# Shaping a nanobody against a RelE/ParE family toxin

The nanobody covers a surface near the N-terminus of its target, a type II toxin-antitoxin system RelE/ParE family toxin from Bacteroidota. There a strand offers backbone hydrogen bonds, and neighbouring helices present leucines among positively charged residues.

Target sequence: MEIIYKKRFLKDLKSIPAKAQLAIKSVLDSLRNSDSLETANVDYLKMEGQRPGGNYYRIRIGQYRMGIEYVHPDLVVIMVAVRGGFYNAFPPK

Starting nanobody: EVQLVESGGGVVQPGGSLRLSCAASGFIFPDDPMHWVRQAPGKGPEWVSSILGDDWLILYADSVKGRFTISRDNSKNTLYLQMNSLRPEDTALYYCARTADSDVVSVKSPAYWDYSSQGTLVTVSS

Predicted structure:
């Protein structure tokens, strides 16, 4: 599966501890090696309360959440943050 | 103005090694994701490798994984590609590129308009 990265996500990574960065990279590897989000064996959930037609999901990675937009076969990684801060910023308005 | 100048290409036997360099100027190099793309004679461009951040998110095409290593030296504004165990099918013109002026990075889109016009030729043959 092709993954597209928002520059915000790359910036967020710089403030995340190295152990958590490895976990996030492992999730990205699983997504890249899979045909779909549903077959990637990742802890995903479609976001509630988003704009009509929204396709935003979050992936749980320990205490972190990774925000994505997913329309098969395209997956966009938007941001990553600790759980508390994540839900204040995602999904986008 | 953005300038990217590739060097280090040449003729090498199968199993050999080469190190490509890409000297960058005209932008803030440490903040930009960088890429290597190659084009074999008579074929379309093929994404080879990307480095997003320093060394924490590095991606390779399956055809080069385990043989090629991308790296960067931010103090010299230089991108590198170490190519080991070279095969005849690695023969191509190699280009470096930076992410276009956008808020996204795609590793399979060859439309990177901030690249050198020249490239550096790698030929792998007996």
């Amino acid at each position: 599966m092709e993954i597209i990265y928002k520059k915000r996500f790359l910036k967020d990574l710089k403030s995340i501890p190295a152990k958590a960065q490895l976990a996030i990279k492992s999730v990205l590897d699983s997504l890249r090696n899979s045909d779909s989000l549903e077959t990637a064996n990742v802890d995903y959930l479609k976001m509630e309360g988003q704009r009509p037609g929204g396709n935003y999901y979050r992936i749980r990675i320990g205490q972190y959440r990774m925000g994505i937009e997913y329309v098969h076969p395209d997956l966009v990684v938007i941001m990553v943050a600790v759980r508390g801060g994540f839900y204040n910023a995602f999904p986008p308005k | 103005e953005v300038q990217l100048v590739e060097s280090g290409g040449g003729v090498v036997q199968p199993g050999g090694s080469l190190r490509l360099s890409c000297a960058a100027s005209g932008f803030i190099f440490p903040d930009d994701p960088m890429h290597w793309v190659r084009q074999a004679p008579g074929k379309g461009p093929e994404w080879v490798s990307s480095i997003l951040g320093d060394d924490w998110l590095i991606l390779y095409a399956d055809s080069v994984k385990g043989r090629f290593t991308i790296s960067r030296d931010n103090s010299k504004n230089t991108l590198y590609l170490q190519m080991n165990s070279l095969r005849p099918e690695d023969t191509a013109l190699y280009y470096c590129a930076r992410t276009a002026d956008s808020d996204v990075v795609s590793v399979k889109s060859p439309a990177y308009w901030d690249y050198s016009s020249q490239g550096t030729l790698v030929t792998v043959s007996s």

Numbering is sequential along each chain and follows no antibody scheme. Initially, the binder's CDR3 loop runs along target residues E2 to K7, while its CDR2 region meets target Y5, L10, L13, Q21 and R32. All structures and effects described here are a model's predictions, plausible but untested by experiment.

Each round mutates the working design, the best so far, and only improvements carry forward.

## Round 1: S106I

Binder S106, in CDR3, only grazes target E2 and I4. With isoleucine, predicted affinity is about the same. The new side chain rests against target I4, but this added hydrophobic contact apparently counts for little.

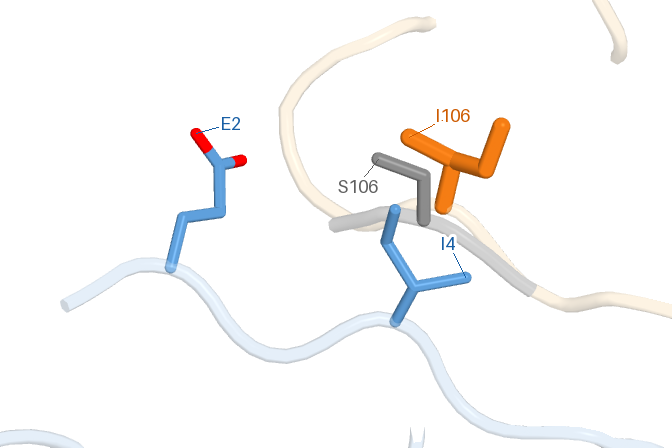
S106I beside target E2 and I4, with the old side chain gray, the new one orange and target residues blue. These views use one predicted model apiece and draw its polar contacts as dashes; the text counts only contacts that most of the models share.

## Round 2: L52W

In CDR2, binder L52 sits against target Y5 and L10, between strand and helix. Tryptophan here is predicted to destabilize the complex. No reliable binding arrangement emerges, perhaps because the double ring is too bulky.

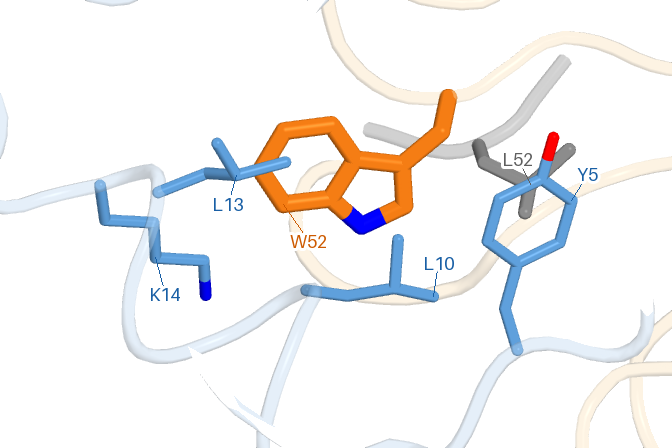
L52W with target Y5, L10, L13 and K14.

## Round 3: W56T

Binder W56, also in CDR2, lies on the helical target residues L13 and Q21. Threonine leaves predicted affinity essentially unchanged. It keeps the L13 contact and adds a backbone hydrogen bond with target K25, while binder L57 reaches target L28. The large ring therefore seems dispensable.

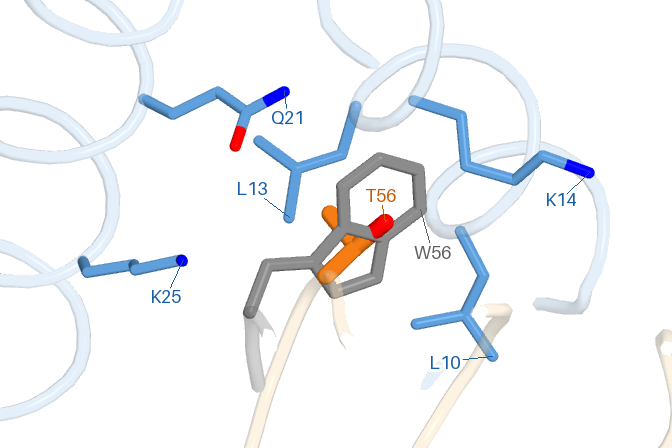
W56T among target L10, L13, K14, Q21 and K25.

## Round 4: K108H

Histidine replaces binder K108, a CDR3 residue that touches target E2 and forms a backbone hydrogen bond with it. Predicted affinity holds steady. H108 retains the contact without the bond, suggesting that the bond contributes little.

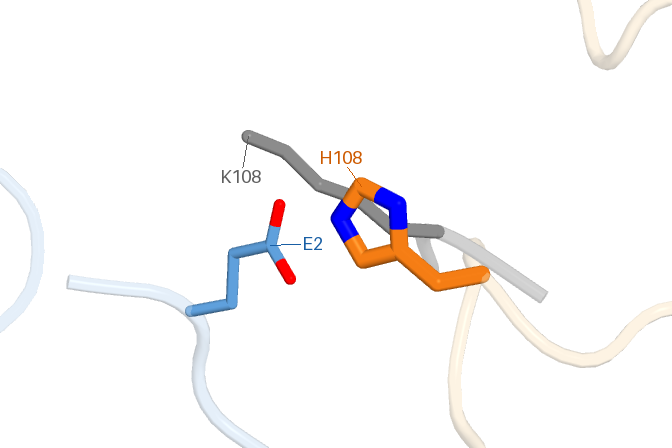
K108H next to target E2.

## Round 5: A100E

Binder A100, in CDR3, just brushes target K7. Glutamate is predicted to neither stabilize nor destabilize the complex. It stays equally marginal and forms no salt bridge, despite its complementary charge, while binder L57 loses contact with target Y5.

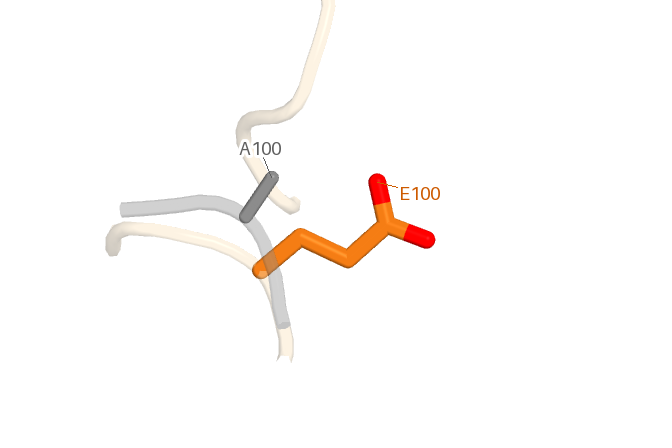
A100E, with no target residue close enough to draw.

## Round 6: S102E

Binder S102 makes a backbone hydrogen bond with target K7. Changing it to glutamate has little effect on predicted affinity. The bond disappears, but binder D32 forms a salt bridge with K7, binder P33 touches that same lysine, and binder D31 meets target K14. These gains may offset the loss.

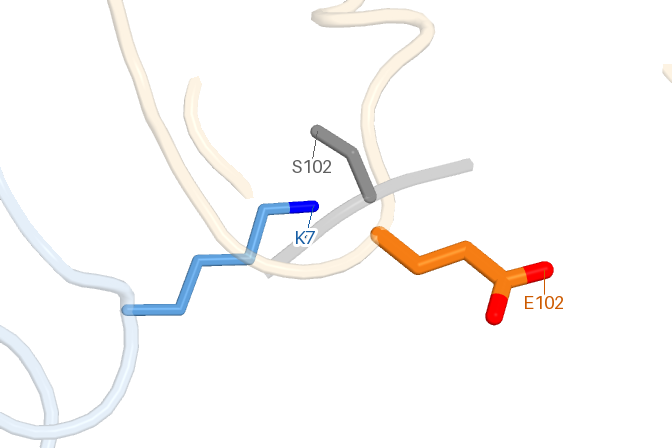
S102E beside target K7.

## Round 7: L57V

Valine shortens binder L57, a CDR2 residue resting on target Y5. Predicted affinity decreases. The variant cannot be placed on the target with confidence; one possibility is that valine, branching close to the backbone, lacks the necessary reach.

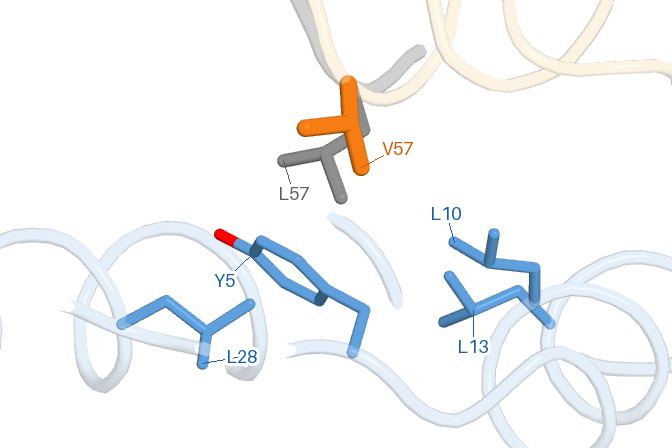
L57V with target Y5, L10, L13 and L28.

## Round 8: L52S

Binder L52, which contacts target Y5 and L10, now becomes serine. The mutation is predicted to destabilize the complex. Its binding geometry is uncertain, but a small polar side chain would plausibly leave these hydrophobic partners poorly covered.

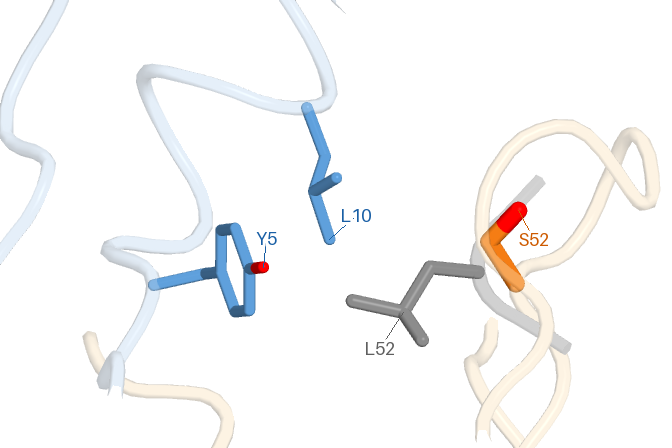
L52S near target Y5 and L10.

## Round 9: L52V

Valine takes the place of binder L52 against target Y5 and L10. Predicted affinity decreases, again with no dependable structure to inspect. Hydrophobicity alone appears insufficient here, and leucine's length and shape probably matter too.

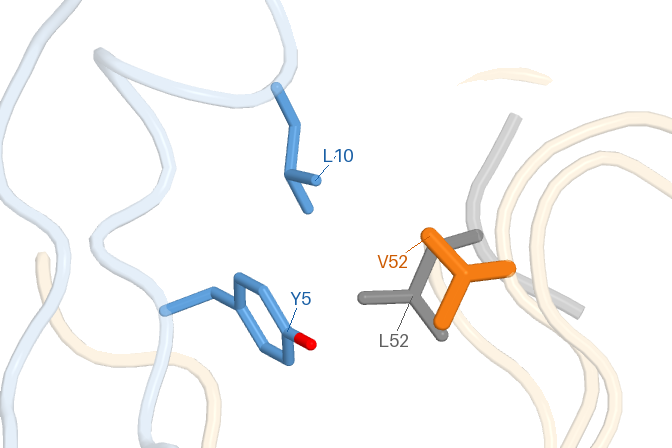
L52V facing target Y5 and L10.

## Round 10: W56L

Leucine replaces binder W56, which touches target L13 and Q21. Predicted affinity increases, and W56L enters the working design.

L56 keeps both contacts, adds target K14 and makes a backbone hydrogen bond with target K25, while binder L57 gains target L28. Threonine produces those last two changes without benefit in round 3, so the likelier explanation is leucine's own fit against the helices.

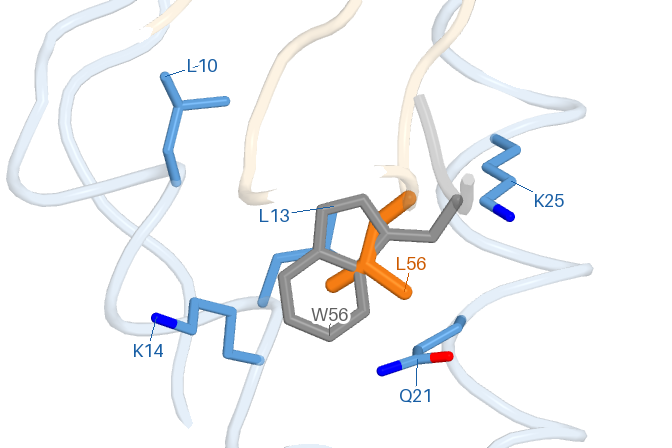
W56L amid target L10, L13, K14, Q21 and K25.

## Round 11: D103Y

In CDR3, binder D103 forms a salt bridge with target K6 and a backbone-to-backbone hydrogen bond with target K7. Tyrosine is predicted to destabilize the complex. That backbone bond survives, but the salt bridge goes, as does binder S102's bond to K7. Losing the negative charge is the likely cost.

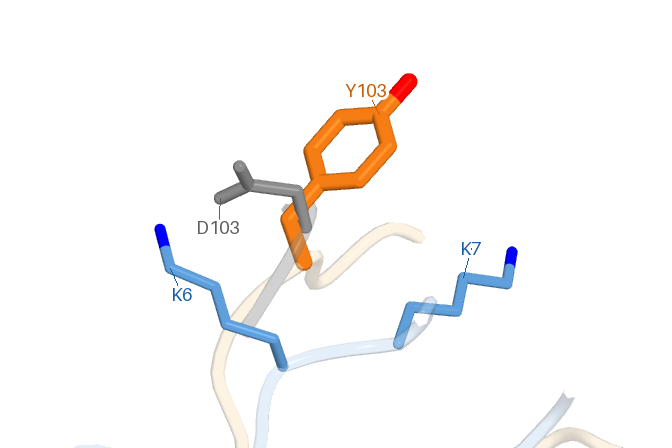
D103Y alongside target K6 and K7.

## Round 12: D31H

In the working design, binder D31 of CDR1 makes a salt bridge with target K14. With histidine there, predicted affinity decreases. The mostly neutral ring scarcely reaches the lysine, which again suggests that pairing with a target charge is useful.

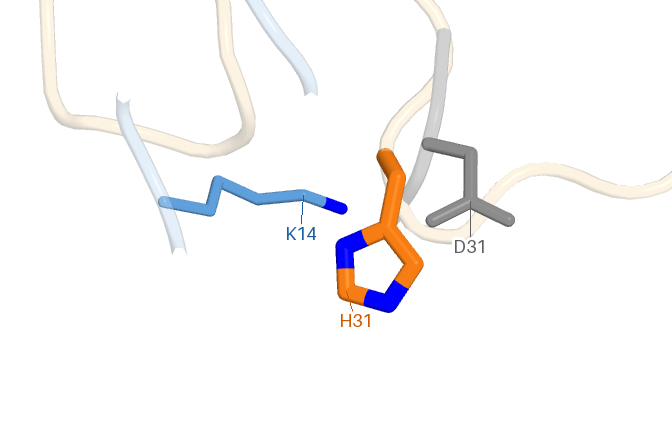
D31H near target K14.

## Round 13: L57Y

Binder L57 now lies against both target Y5 and L28. Substituting tyrosine decreases predicted affinity. Yet Y57 keeps both partners, touches target K25 and hydrogen-bonds to target D29, while binder D32 and D54 gain salt bridges with target K7 and K14, respectively. These contacts do not explain the result, though alongside L57V it suggests a preference for leucine's shape.

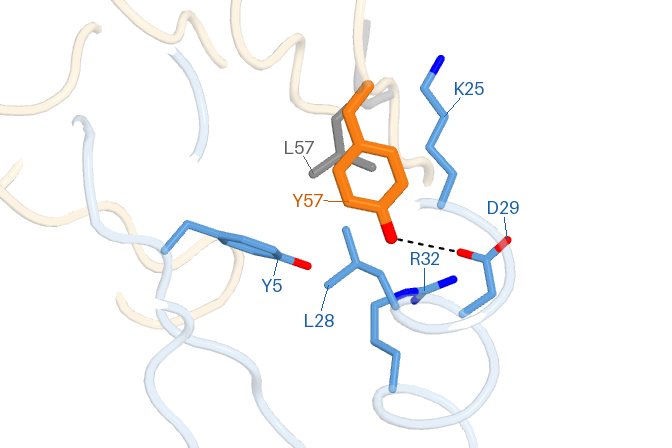
L57Y with target Y5, K25, L28, D29 and R32.

## Round 14: V105A

Binder V105 pairs its backbone with target Y5 and leans on target K7. Trimming it to alanine is predicted to destabilize the complex.

The backbone bond persists, but packing shifts from K7 to Y5. Binder S102 loses its bond to K7, and binder V104 loses target I4. New links from binder D32 and D101 to target K7, and from binder D103 to target K6, apparently cannot compensate. Valine may help seat the loop along the strand.

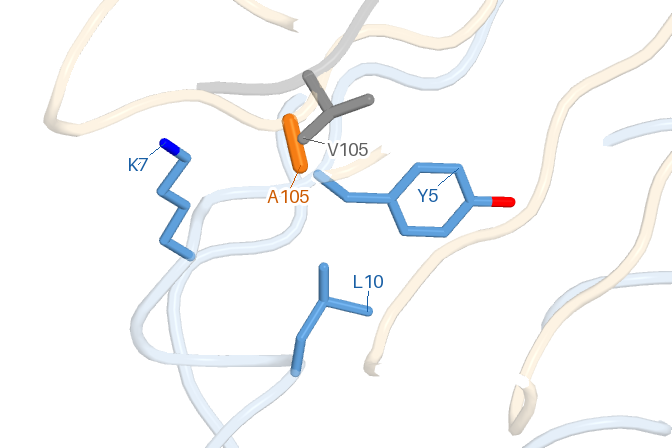
V105A beside target Y5, K7 and L10.

## Round 15: S106Y

Tyrosine replaces binder S106, which contacts target I4 in the working design. Predicted affinity decreases. The I4 contact remains, binder V107 meets target Y5, and binder D32 forms a salt bridge with target K7, so the contacts offer no clear cause. Since isoleucine is tolerated in round 1, the aromatic ring may be awkward to accommodate.

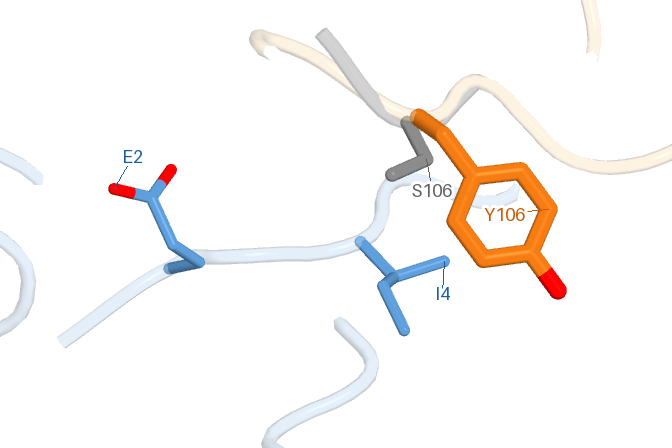
S106Y next to target E2 and I4.

## Round 16: L59Q

At the far end of CDR2, binder L59 rests against target R32. Glutamine is predicted to destabilize the complex. It only skims target Y5 and R32. Binder L56 loses target K14 and trades its hydrogen bond to target K25 for packing, although binder D32 gains a salt bridge with target K7. Leucine probably suits the arginine's nonpolar stem better than an amide does.

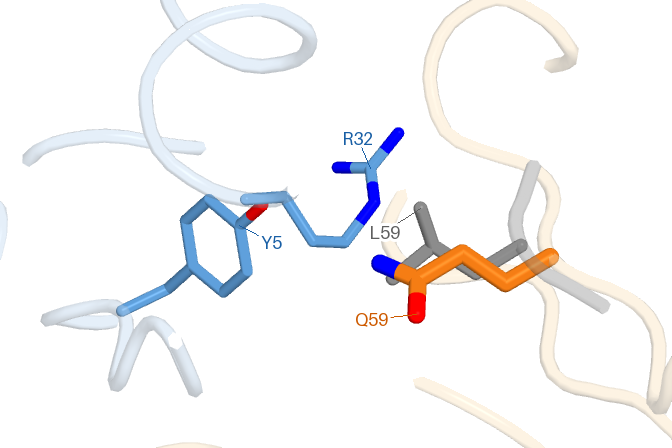
L59Q with target Y5 and R32.

## Round 17: L52R

Arginine is substituted for binder L52, the partner of target Y5 and L10. Predicted affinity decreases sharply, and no trustworthy placement is found. A long, positive side chain probably fits this hydrophobic spot poorly and may be repelled by the surrounding target lysines.

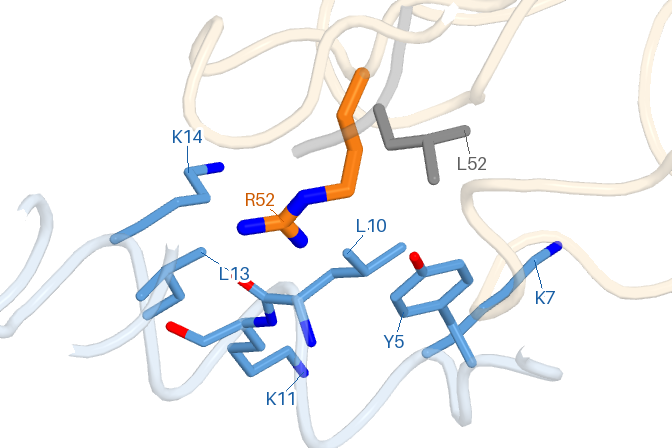
L52R laid onto the earlier design's pose, with target Y5, K7, L10, K11, L13 and K14.

## Round 18: G53I

Binder G53, in CDR2, has no side chain and makes only glancing contact with target L10 and K14. Isoleucine is predicted to stabilize the complex, so G53I joins W56L in the working design.

I53 settles against target L10, L13 and K14, while binder L56 gives up its K14 contact and its bond to target K25. Filling vacant space over the helix's hydrophobic face likely outweighs those losses.

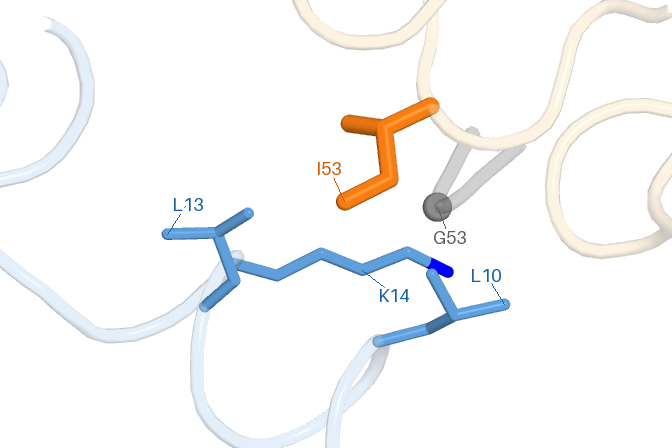
G53I beside target L10, L13 and K14.

## Round 19: S109D

Binder S109, in CDR3, has no consistent contact with the target. Aspartate leaves predicted affinity about where it was and is not kept. It finds no steady partner either, and a new salt bridge between binder K108 and target E2 brings no evident benefit.

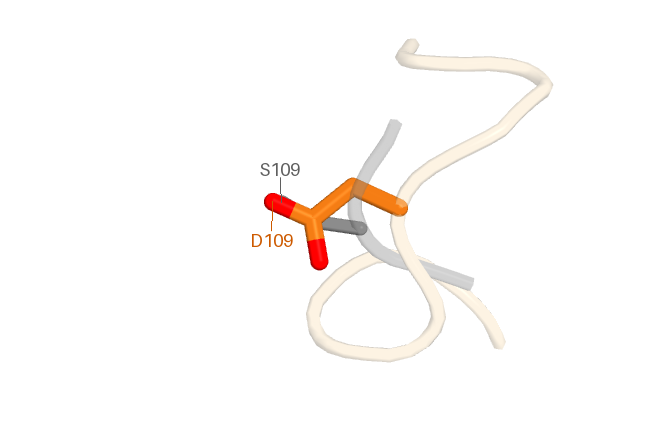
S109D, with no target residue near enough to show.

## What this target wants from a binder

The best design overall carries G53I/W56L. Its predicted affinity increases greatly over that of the starting nanobody, and its interface is modelled with moderate confidence.

Final nanobody: EVQLVESGGGVVQPGGSLRLSCAASGFIFPDDPMHWVRQAPGKGPEWVSSILIDDLLILYADSVKGRFTISRDNSKNTLYLQMNSLRPEDTALYYCARTADSDVVSVKSPAYWDYSSQGTLVTVSS

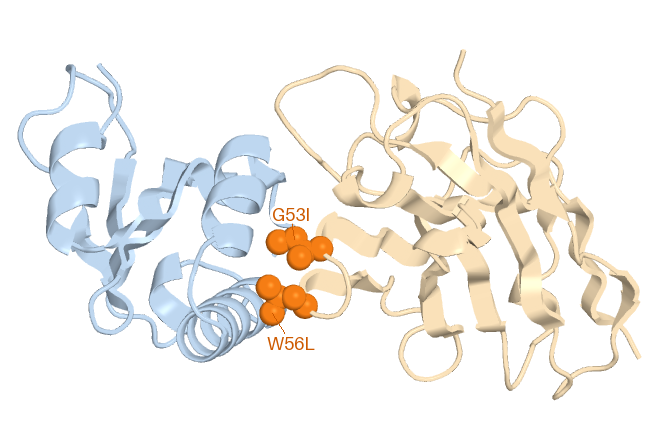
The final complex, with the target pale blue, the binder pale orange and the G53I/W56L side chains as orange spheres.

The predictions favor a cluster of medium-sized aliphatic side chains over the target's helices and Y5. Binder L52 covers target Y5 and L10, I53 covers target L10, L13 and K14, and L56 covers target L13 and Q21. Binder L57 extends the cluster to target Y5 and L28, and L59 to target R32. Position 52 looks especially selective, since all four replacements decrease predicted affinity.

Along the target's strand, the predictions favor backbone pairing through binder positions 103 and 105, with an acidic side chain at 103 for target K6 and valine at 105 against target K7. Between them, binder V104 contacts target I4 and K6, although no round tests it. Aspartate is also preferred to histidine at binder position 31, even though its salt bridge is not among the final contacts.

The changes to avoid are positive charge at binder position 52, aromatic rings at 52, 57, 103 or 106, shorter side chains at 52, 57 or 105, and a polar amide at 59. Extra acids at 100, 102 or 109 bring no predicted gain despite the target's many lysines. More contacts do not guarantee higher predicted affinity: the gains here appear to come from matching hydrophobic shape to the helical surface.